# Side-chain replacements in a minibinder against a CENP-V/GFA domain-containing protein

The target was a CENP-V/GFA domain-containing protein from Moraxellaceae.

Target sequence: MSREFTPQEGSCSCYSNTYTINNQPIGRFICHCTICQEFTGQAYNDVTILLKPDVSSLNLIRTKFRRWKLPPNISRGLCTRCNKPSIEMALGGNLILIPTTNYPDVAALPKPTMHLFYNRRTSDIEDDLPKYNGFVQSQAMILKALAQGMYKKRVSKR

Starting binder sequence: QDIEGFDADEFLAYNLRIVDAVYEAMRESSGDAAEVDENARILRMLAEQQRRQAAYNLATGDDDQ

In silico complex, binder last:
Amino acid sequence: MSREFTPQEGSCSCYSNTYTINNQPIGRFICHCTICQEFTGQAYNDVTILLKPDVSSLNLIRTKFRRWKLPPNISRGLCTRCNKPSIEMALGGNLILIPTTNYPDVAALPKPTMHLFYNRRTSDIEDDLPKYNGFVQSQAMILKALAQGMYKKRVSKR
Amino acid sequence: QDIEGFDADEFLAYNLRIVDAVYEAMRESSGDAAEVDENARILRMLAEQQRRQAAYNLATGDDDQ
């Protein structure tokens, strides 16, 4: 009966769109792809991945979802008031993606584990995290990291 | 030889081996069997989405997500 994570109230930057994050993300990555750059308006998306049941109380009244890629893989929601990220959904909503900028307490999150699509970076990043290039390498590492995150979440229960 | 199909199918096969290994590891822990099955289902959905995207990227020359 241990509690590993204190729930956080997430939101877009202007607080028009809100949700409750109830559990540790199963992954956190820094994605340099050009879609993430356009979506965030920044050099990269530092993003957490959660299972759908770990996010609740979705109030997305000012969110407009858009797909950037064919075939669609991620539905990315922008706030219609502040034009900054609201929330992202993958696999029909089974995975929820939340940029770290949307958390009030980033320090409580797990550390990022890798850089993805690093071949599209706007500048070199000086850290010791693994840096993966291109679609095949980046996507293989995403699947592996999420599988490991699910495993760690399960073995940390009780 | 079907290079497009081979590359995407090989990618799927690689990813499904990871899913199977994690599924076996999670089954070894005590707890909710339905949760383990649901997690494996989500990972298989991801692997298939990745296969479809790999096939599309090969056909169009696009390798950015």
């Amino acid at each position: 009966m241990s509690r590993e994570f204190t729930p956080q109230e997430g939101s877009c930057s202007c607080y028009s769109n809100t949700y409750t994050i109830n559990n540790q993300p199963i992954g956190r990555f820094i994605c340099h792809c050009t879609i993430c750059q356009e979506f965030t308006g920044q050099a990269y998306n530092d993003v957490t991945i959660l299972l759908k049941p770990d996010v609740s109380s979705l109030n997305l009244i000012r969110t407009k979802f858009r797909r950037w890629k064919l075939p669609p893989n991620i539905s990315r929601g922008l706030c219609t008031r502040c034009n900054k990220p609201s929330i992202e959904m993958a696999l029909g909503g089974n995975l929820i993606l939340i940029p770290t900028t949307n958390y009030p307490d980033v320090a409580a999150l797990p550390k990022p584990t890798m850089h993805l699509f690093y071949n599209r970076r706007t500048s070199d990043i000086e850290d010791d995290l693994p840096k993966y290039n291109g679609f095949v390498q980046s996507q293989a590492m995403i699947l592996k990291a999420l599988a490991q995150g699910m495993y760690k979440k399960r073995v940390s229960k009780r | 030889q079907d290079i497009e199909g081979f590359d995407a199918d090989e990618f799927l096969a690689y990813n499904l081996r990871i899913v199977d290994a994690v599924y076996e590891a999670m089954r070894e822990s005590s707890g909710d069997a339905a949760e383990v099955d649901e997690n494996a289902r989500i990972l298989r959905m991801l692997a298939e989405q990745q296969r479809r995207q790999a096939a599309y990227n090969l056909a169009t020359g696009d390798d950015d997500q």

All structures and binding effects described here came from computation, not from measurement.

## Step 1: F11E

The binder's F11, in helix 1, lay against the target's V136, Q139 and A140. Modeling suggested that, upon F11E, the binder lost a great deal of affinity. The glutamate only grazed V136, and the binder's I18 and A25 lost touch with the target's L143 and Y151, respectively. A charged group was probably a poor substitute for a ring covering this largely nonpolar patch. The starting design remained the running best.

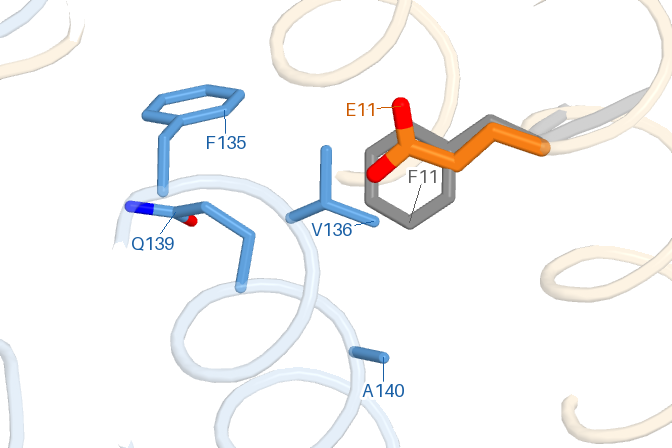
F11E is shown with the old side chain in gray, the new one in orange and the target's F135, V136, Q139 and A140 in blue. In every panel, a dashed line is a polar contact in that particular model; some don't hold up in repeat predictions, and the text doesn't count them.

## Step 2: V22E

Farther along helix 1, V22 rested on the target's A147. Carrying V22E, the binder was predicted to bind worse than the running best, and the replacement was dropped. E22 still reached A147, but the binder's M26, D32 and E35 lost contacts with the target's R154 and K157. An alanine offers a carboxylate nothing in exchange for the water it sheds, which may explain the cost.

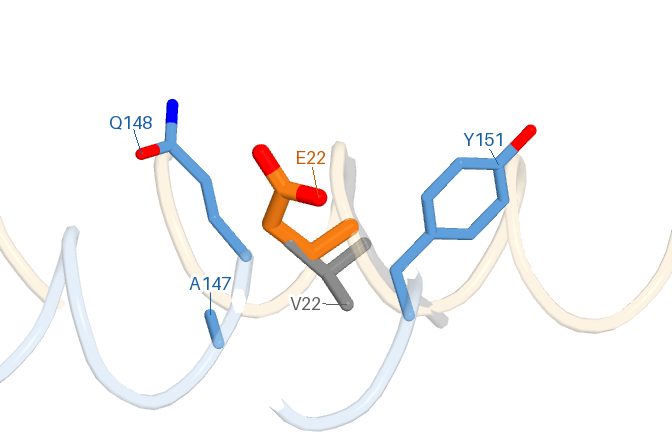
V22E is shown beside the target's A147, Q148 and Y151.

## Step 3: V19K + Q50N

The binder's V19 (helix 1) and Q50 (helix 2) both touched the target's L143, and Q50 also hydrogen-bonded to the backbone and side chain of the target's Q139. The predicted effect of V19K + Q50N was to weaken binding, so neither was kept. K19 scarcely met L143, while the shorter N50 held the side chain of Q139 but reached neither its backbone nor L143. Poorer coverage of that leucine was a plausible cause, and either replacement could have been responsible.

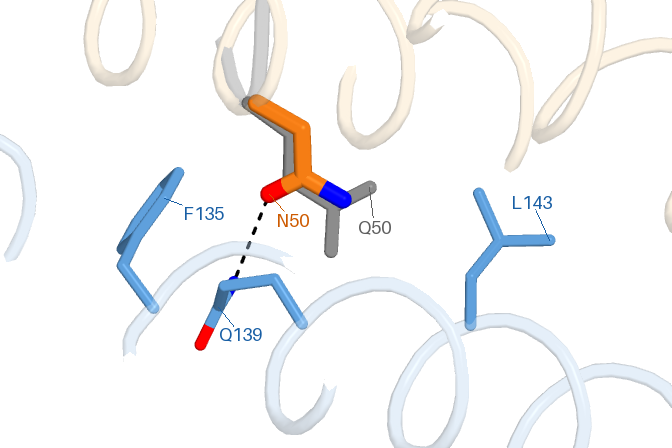
Q50N is shown with the target's F135, Q139 and L143.

## Step 4: L43Y + D62N

In helix 2, L43 nestled among the target's L146, A147 and M150, while D62, in the binder's tail, formed a salt bridge with the target's K69. Upon L43Y + D62N, modeling suggested a large loss of affinity, and the pair was discarded. The binder could no longer be placed reliably on the target, leaving no contacts to interpret. Tyrosine may have been too bulky and polar for the leucine's niche, though the loss of the aspartate's charge could also have mattered.

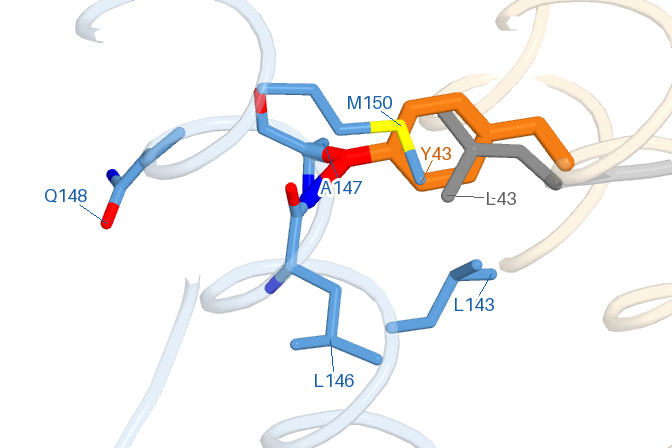
L43Y is shown among the target's L143, L146, A147 and M150.

## Step 5: V19L

This replacement added one carbon to the binder's V19, which leaned on the target's L143. Carrying V19L, the binder was expected to bind worse than the running best, so valine stayed. L19 still touched L143, but the binder's I18 and Q50 no longer did. The longer side chain may have crowded its neighbors away, a risk whenever several residues share one contact surface.

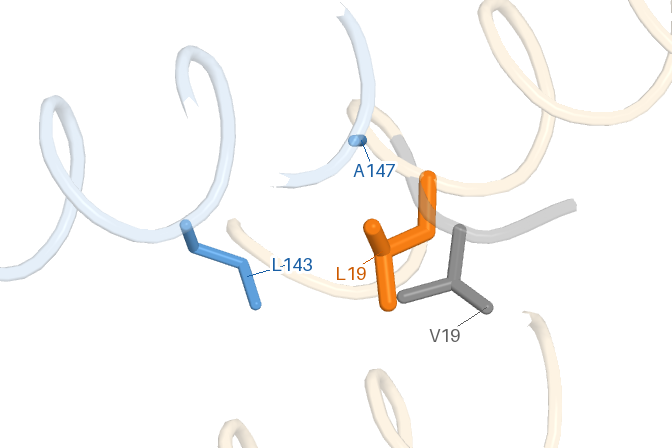
V19L is shown next to the target's L143 and A147.

## Step 6: V22I + Q50T

The binder's V22 contacted the target's A147, and its Q50 engaged the target's Q139 and L143. In the prediction, V22I + Q50T left binding about as it was, and the running best stood. I22 extended to the target's Y151 as well as A147. T50 kept a hydrogen bond to Q139 and met the target's F135, but gave up L143 and the backbone bond. Both replacements may have been harmless, or a gain may have offset a loss.

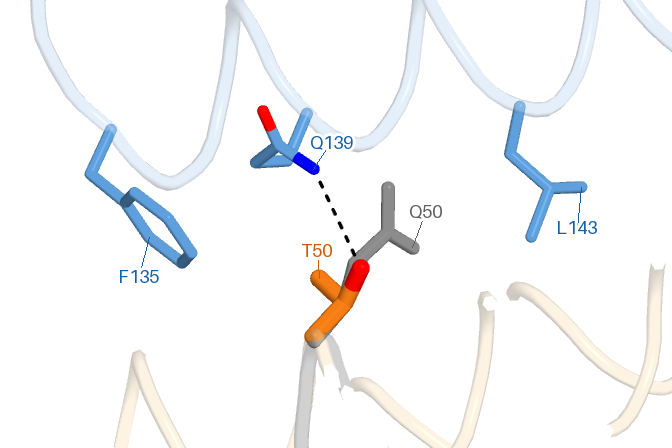
Q50T is shown with the target's F135, Q139 and L143.

## Step 7: N15L + D32S

N15, in helix 1, touched the target's L143, and D32, in the loop between the binder's helices, made a backbone hydrogen bond to the target's R154. Modeling suggested that, upon N15L + D32S, the binder gained affinity, and this variant became the running best. L15 reached the target's A140 as well as L143, S32 preserved the backbone bond, and the binder's tail picked up contacts with the target's F135 and C33. Either added nonpolar contact or a more favorable loop shape could have helped; this step could not separate them.

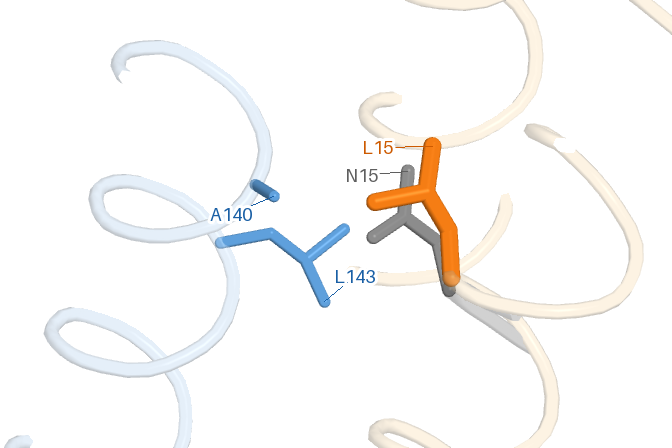
N15L is shown beside the target's A140 and L143.

## Step 8: E4S

E4, in the binder's opening loop, had no lasting contact with the target. With E4S, the binder was predicted to bind much like the running best, and the replacement was not adopted. Serine found no steady partner either, which probably explains why removing the charge mattered so little.

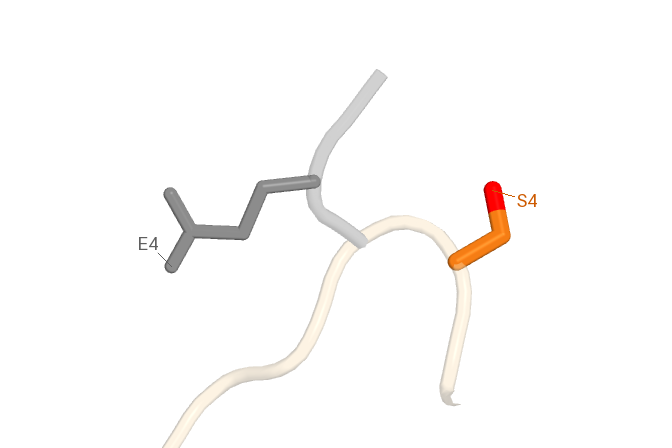
E4S is shown with the old binder laid onto the new pose and no target residue near enough to draw.

## Step 9: A54H

In the running best, A54 of helix 2 sat against the target's F135. The computed effect of A54H was to strengthen binding, and it was carried forward. Histidine spanned both F135 and the neighboring V136, and the binder's I3 took over from its F6 in touching V136. The ring probably covered this nonpolar surface more fully than a methyl group could, enough to outweigh the loss of the tail's contacts with the target's F135 and C33.

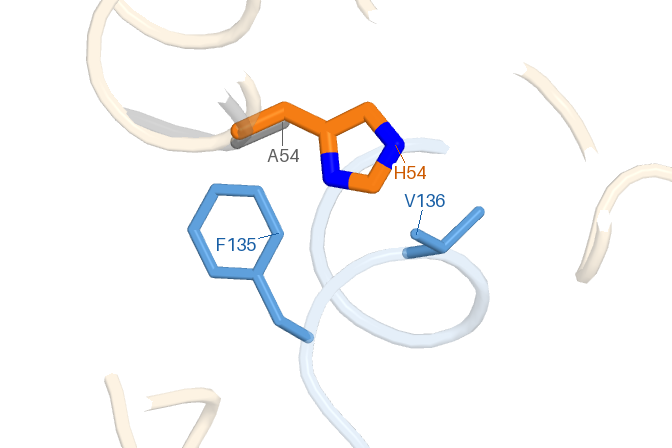
A54H is shown against the target's F135 and V136.

## Step 10: F11L + I18T

In helix 1, F11 now contacted the target's V136 and A140, and I18 lay along the target's L143 and K144. Modeling suggested that the binder roughly retained its affinity upon F11L + I18T, and the running best was unchanged. L11 only brushed the target's F135 and V136, T18 kept both of the isoleucine's partners, and the binder's Y14 settled onto A140. An aromatic ring at position 11 thus seemed dispensable here, perhaps because leucine stayed nonpolar while Y14 covered some of the vacated surface.

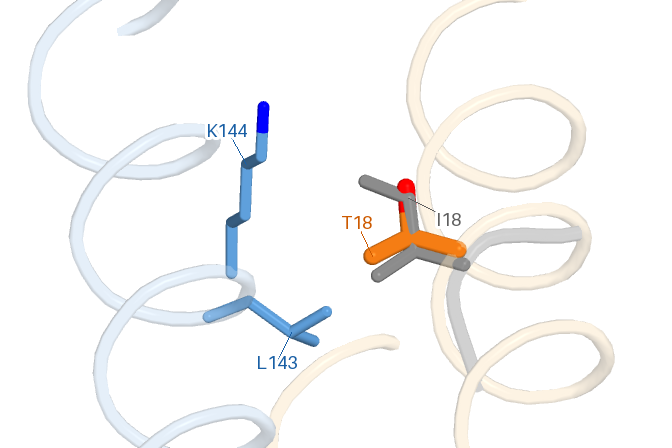
I18T is shown alongside the target's L143 and K144.

## Step 11: F11R + V36Q

The binder's F11 covered the target's V136 and A140, while V36, in helix 2, rested against the target's R154. Carrying F11R + V36Q, the binder was predicted to bind far worse than the running best, and both were set aside. R11 kept only V136, Q36 had no stable partner, and the binder's A25 and M26 came away from the target's Y151. Together with F11E, this suggested that position 11 tolerated neither charge, although V36Q may have contributed much of the loss.

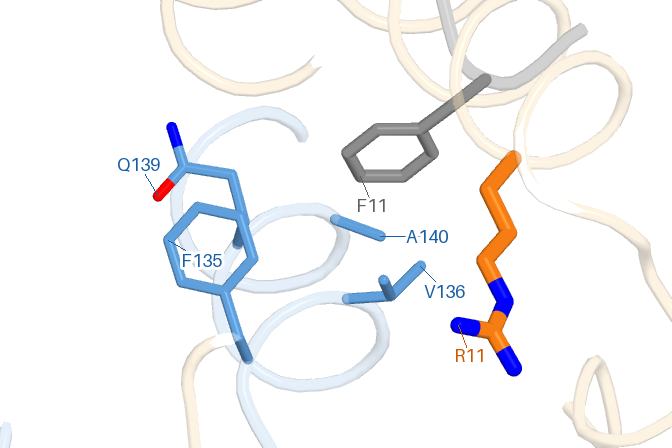
F11R is shown with the target's F135, V136, Q139 and A140.

## Step 12: L15N

The binder's L15 touched the target's A140 and L143, and this replacement restored the starting asparagine. What L15N did to predicted binding was strengthen it, giving a new running best. N15 touched only L143, but the binder's F11 regained the target's Q139, and its E4 and Q65 hydrogen-bonded to the target backbone at Q137 and T34, respectively. Asparagine may have let the surrounding residues seat better. The result also hinted that D32S had driven the gain in step 7, though A54H had since changed the context.

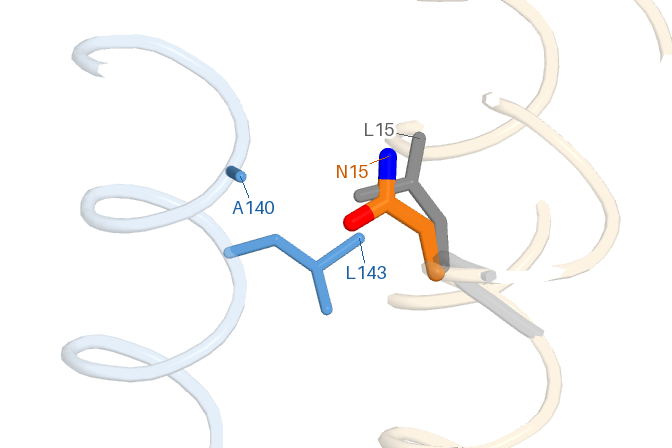
L15N is shown beside the target's A140 and L143.

## Step 13: N15F + V22L

N15 and V22, on the same face of helix 1, met the target's L143 and A147, respectively. Modeling suggested that, upon N15F + V22L, affinity fell sharply, and neither was retained. F15 added the target's A140 and L22 added its Y151, yet the binder's F11 lost the target's Q139 and A140, and E4 lost its hydrogen bond. One or both larger side chains may have propped the helix away from the target, making local contacts at the expense of others.

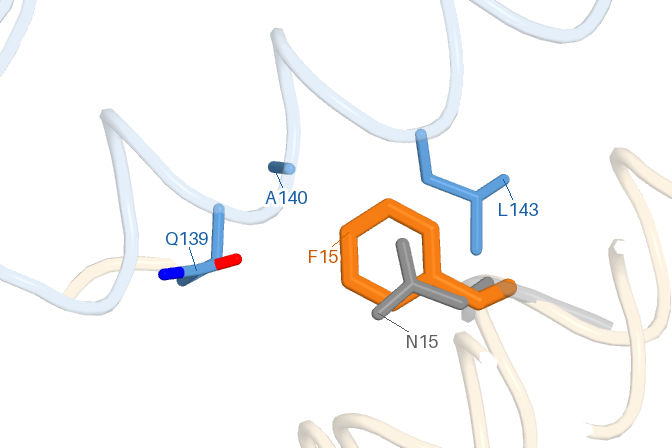
N15F is shown near the target's Q139, A140 and L143.

## Step 14: S30E + Q49S

S30, in the binder's connecting loop, made a backbone hydrogen bond to the target's R154, and Q49, in helix 2, lay against the target's N73 and L91. Carrying S30E + Q49S, the binder was expected to bind like the running best, which stayed in place. Both new residues only skimmed those partners. The original contacts apparently contributed little, and placing a glutamate near an arginine did not by itself create a salt bridge.

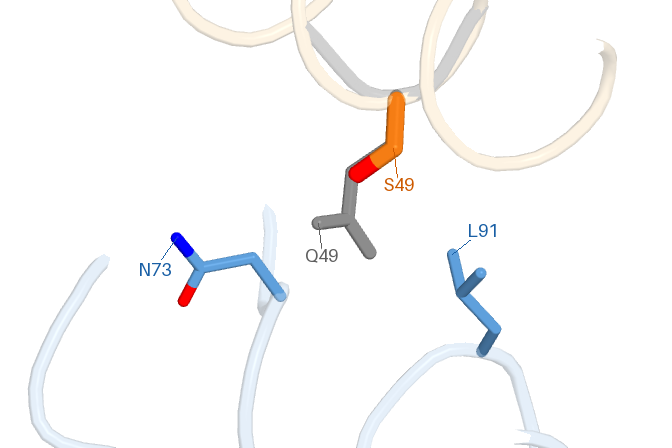
Q49S is shown with the target's N73 and L91.

## Step 15: V22A

This replacement trimmed the binder's V22, which rested on the target's A147. V22A left computed binding essentially as it was and was not carried forward. Alanine hardly reached A147, and the binder's S29 lost its backbone bond to the target's R154. Set beside V22E, this suggested that avoiding a negative charge mattered more at position 22 than filling the space.

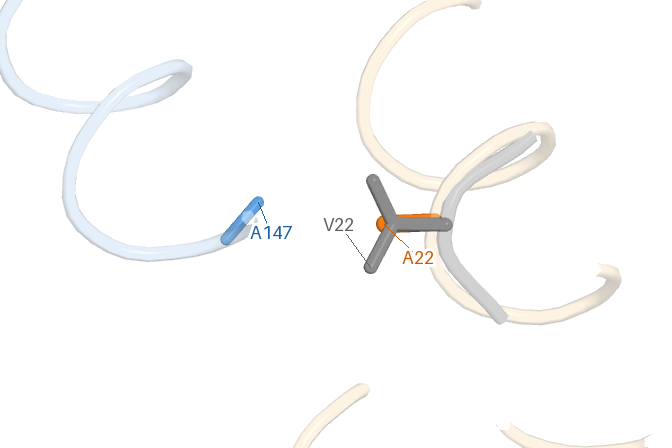
V22A is shown opposite the target's A147.

## Step 16: I42V

I42, in helix 2, fitted against the target's N94, L95 and M150. Modeling suggested that, upon I42V, the binder kept about the same affinity, so isoleucine stayed. Valine lost N94 but held L95 and M150, and the binder's D64 gained contacts with the target's R120 and G134. The nonpolar partners were probably the ones that mattered at position 42.

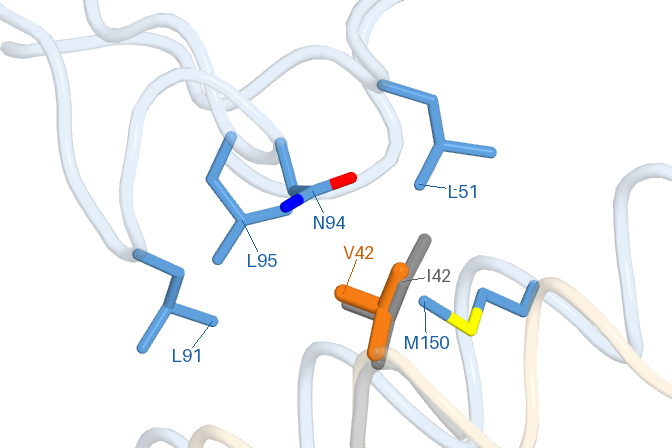
I42V is shown among the target's L51, L91, N94, L95 and M150.

## Step 17: E4L

The binder's E4 now hydrogen-bonded to the backbone of the target's Q137. Carrying E4L, the binder was predicted to bind about as well as the running best, and the replacement was not kept. Leucine could not form that bond and made only glancing contact with Q137. In keeping with E4S, this position seemed unimportant, perhaps because water competes readily for hydrogen bonds at an interface's edge.

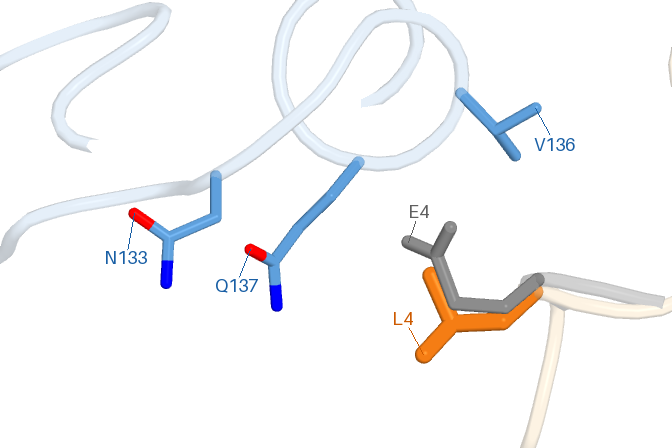
E4L is shown near the target's N133, V136 and Q137.

## The overall best design

The best design was the variant from step 12. It differed from the start by D32S + A54H and was predicted to bind far better, with a confidently modeled interface.

Final binder sequence: QDIEGFDADEFLAYNLRIVDAVYEAMRESSGSAAEVDENARILRMLAEQQRRQHAYNLATGDDDQ

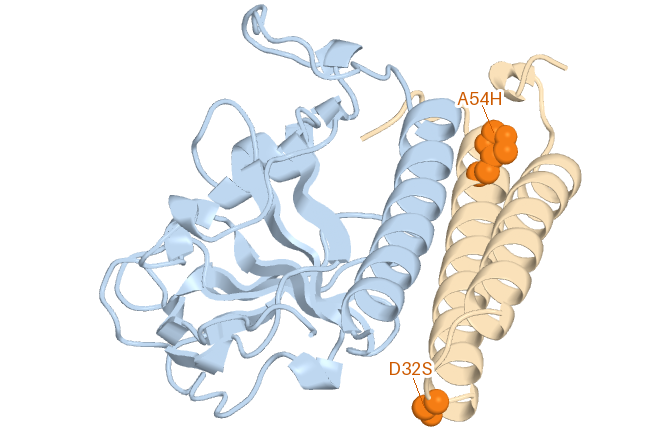
The whole final complex is shown with the target in pale blue, the binder in pale orange and the side chains that differ from the start as orange spheres.

## What this target wants from a binder

The predictions favored a closely fitted, mostly nonpolar face along the target's helical stretch from F135 to Y151. On the binder, that meant a hydrophobic residue at position 11, valine at 19, and a small or medium nonpolar residue at 22. The binder's L43 and an isoleucine or valine at 42 met the surface around the target's M150. Histidine was preferred to alanine at binder position 54, over the target's F135 and V136, and asparagine was preferred to leucine at binder position 15.

Polar contacts completed the favored interface. The binder's Q50 hydrogen-bonded to the target's Q139, its connecting loop, including S32, held the target's R154 largely through backbone bonds, and its E35 paired with the target's R154 and K157. Binder positions 4, 18, 30 and 49 appeared more forgiving.

The predictions disfavored glutamate at binder positions 11 and 22 and extra length at 19. Arginine at 11, lysine at 19, tyrosine at 43 and added bulk at 15 and 22 were also suspect, though tested only in paired replacements. Overall, the models favored side chains that covered the target's nonpolar surface without displacing their neighbors.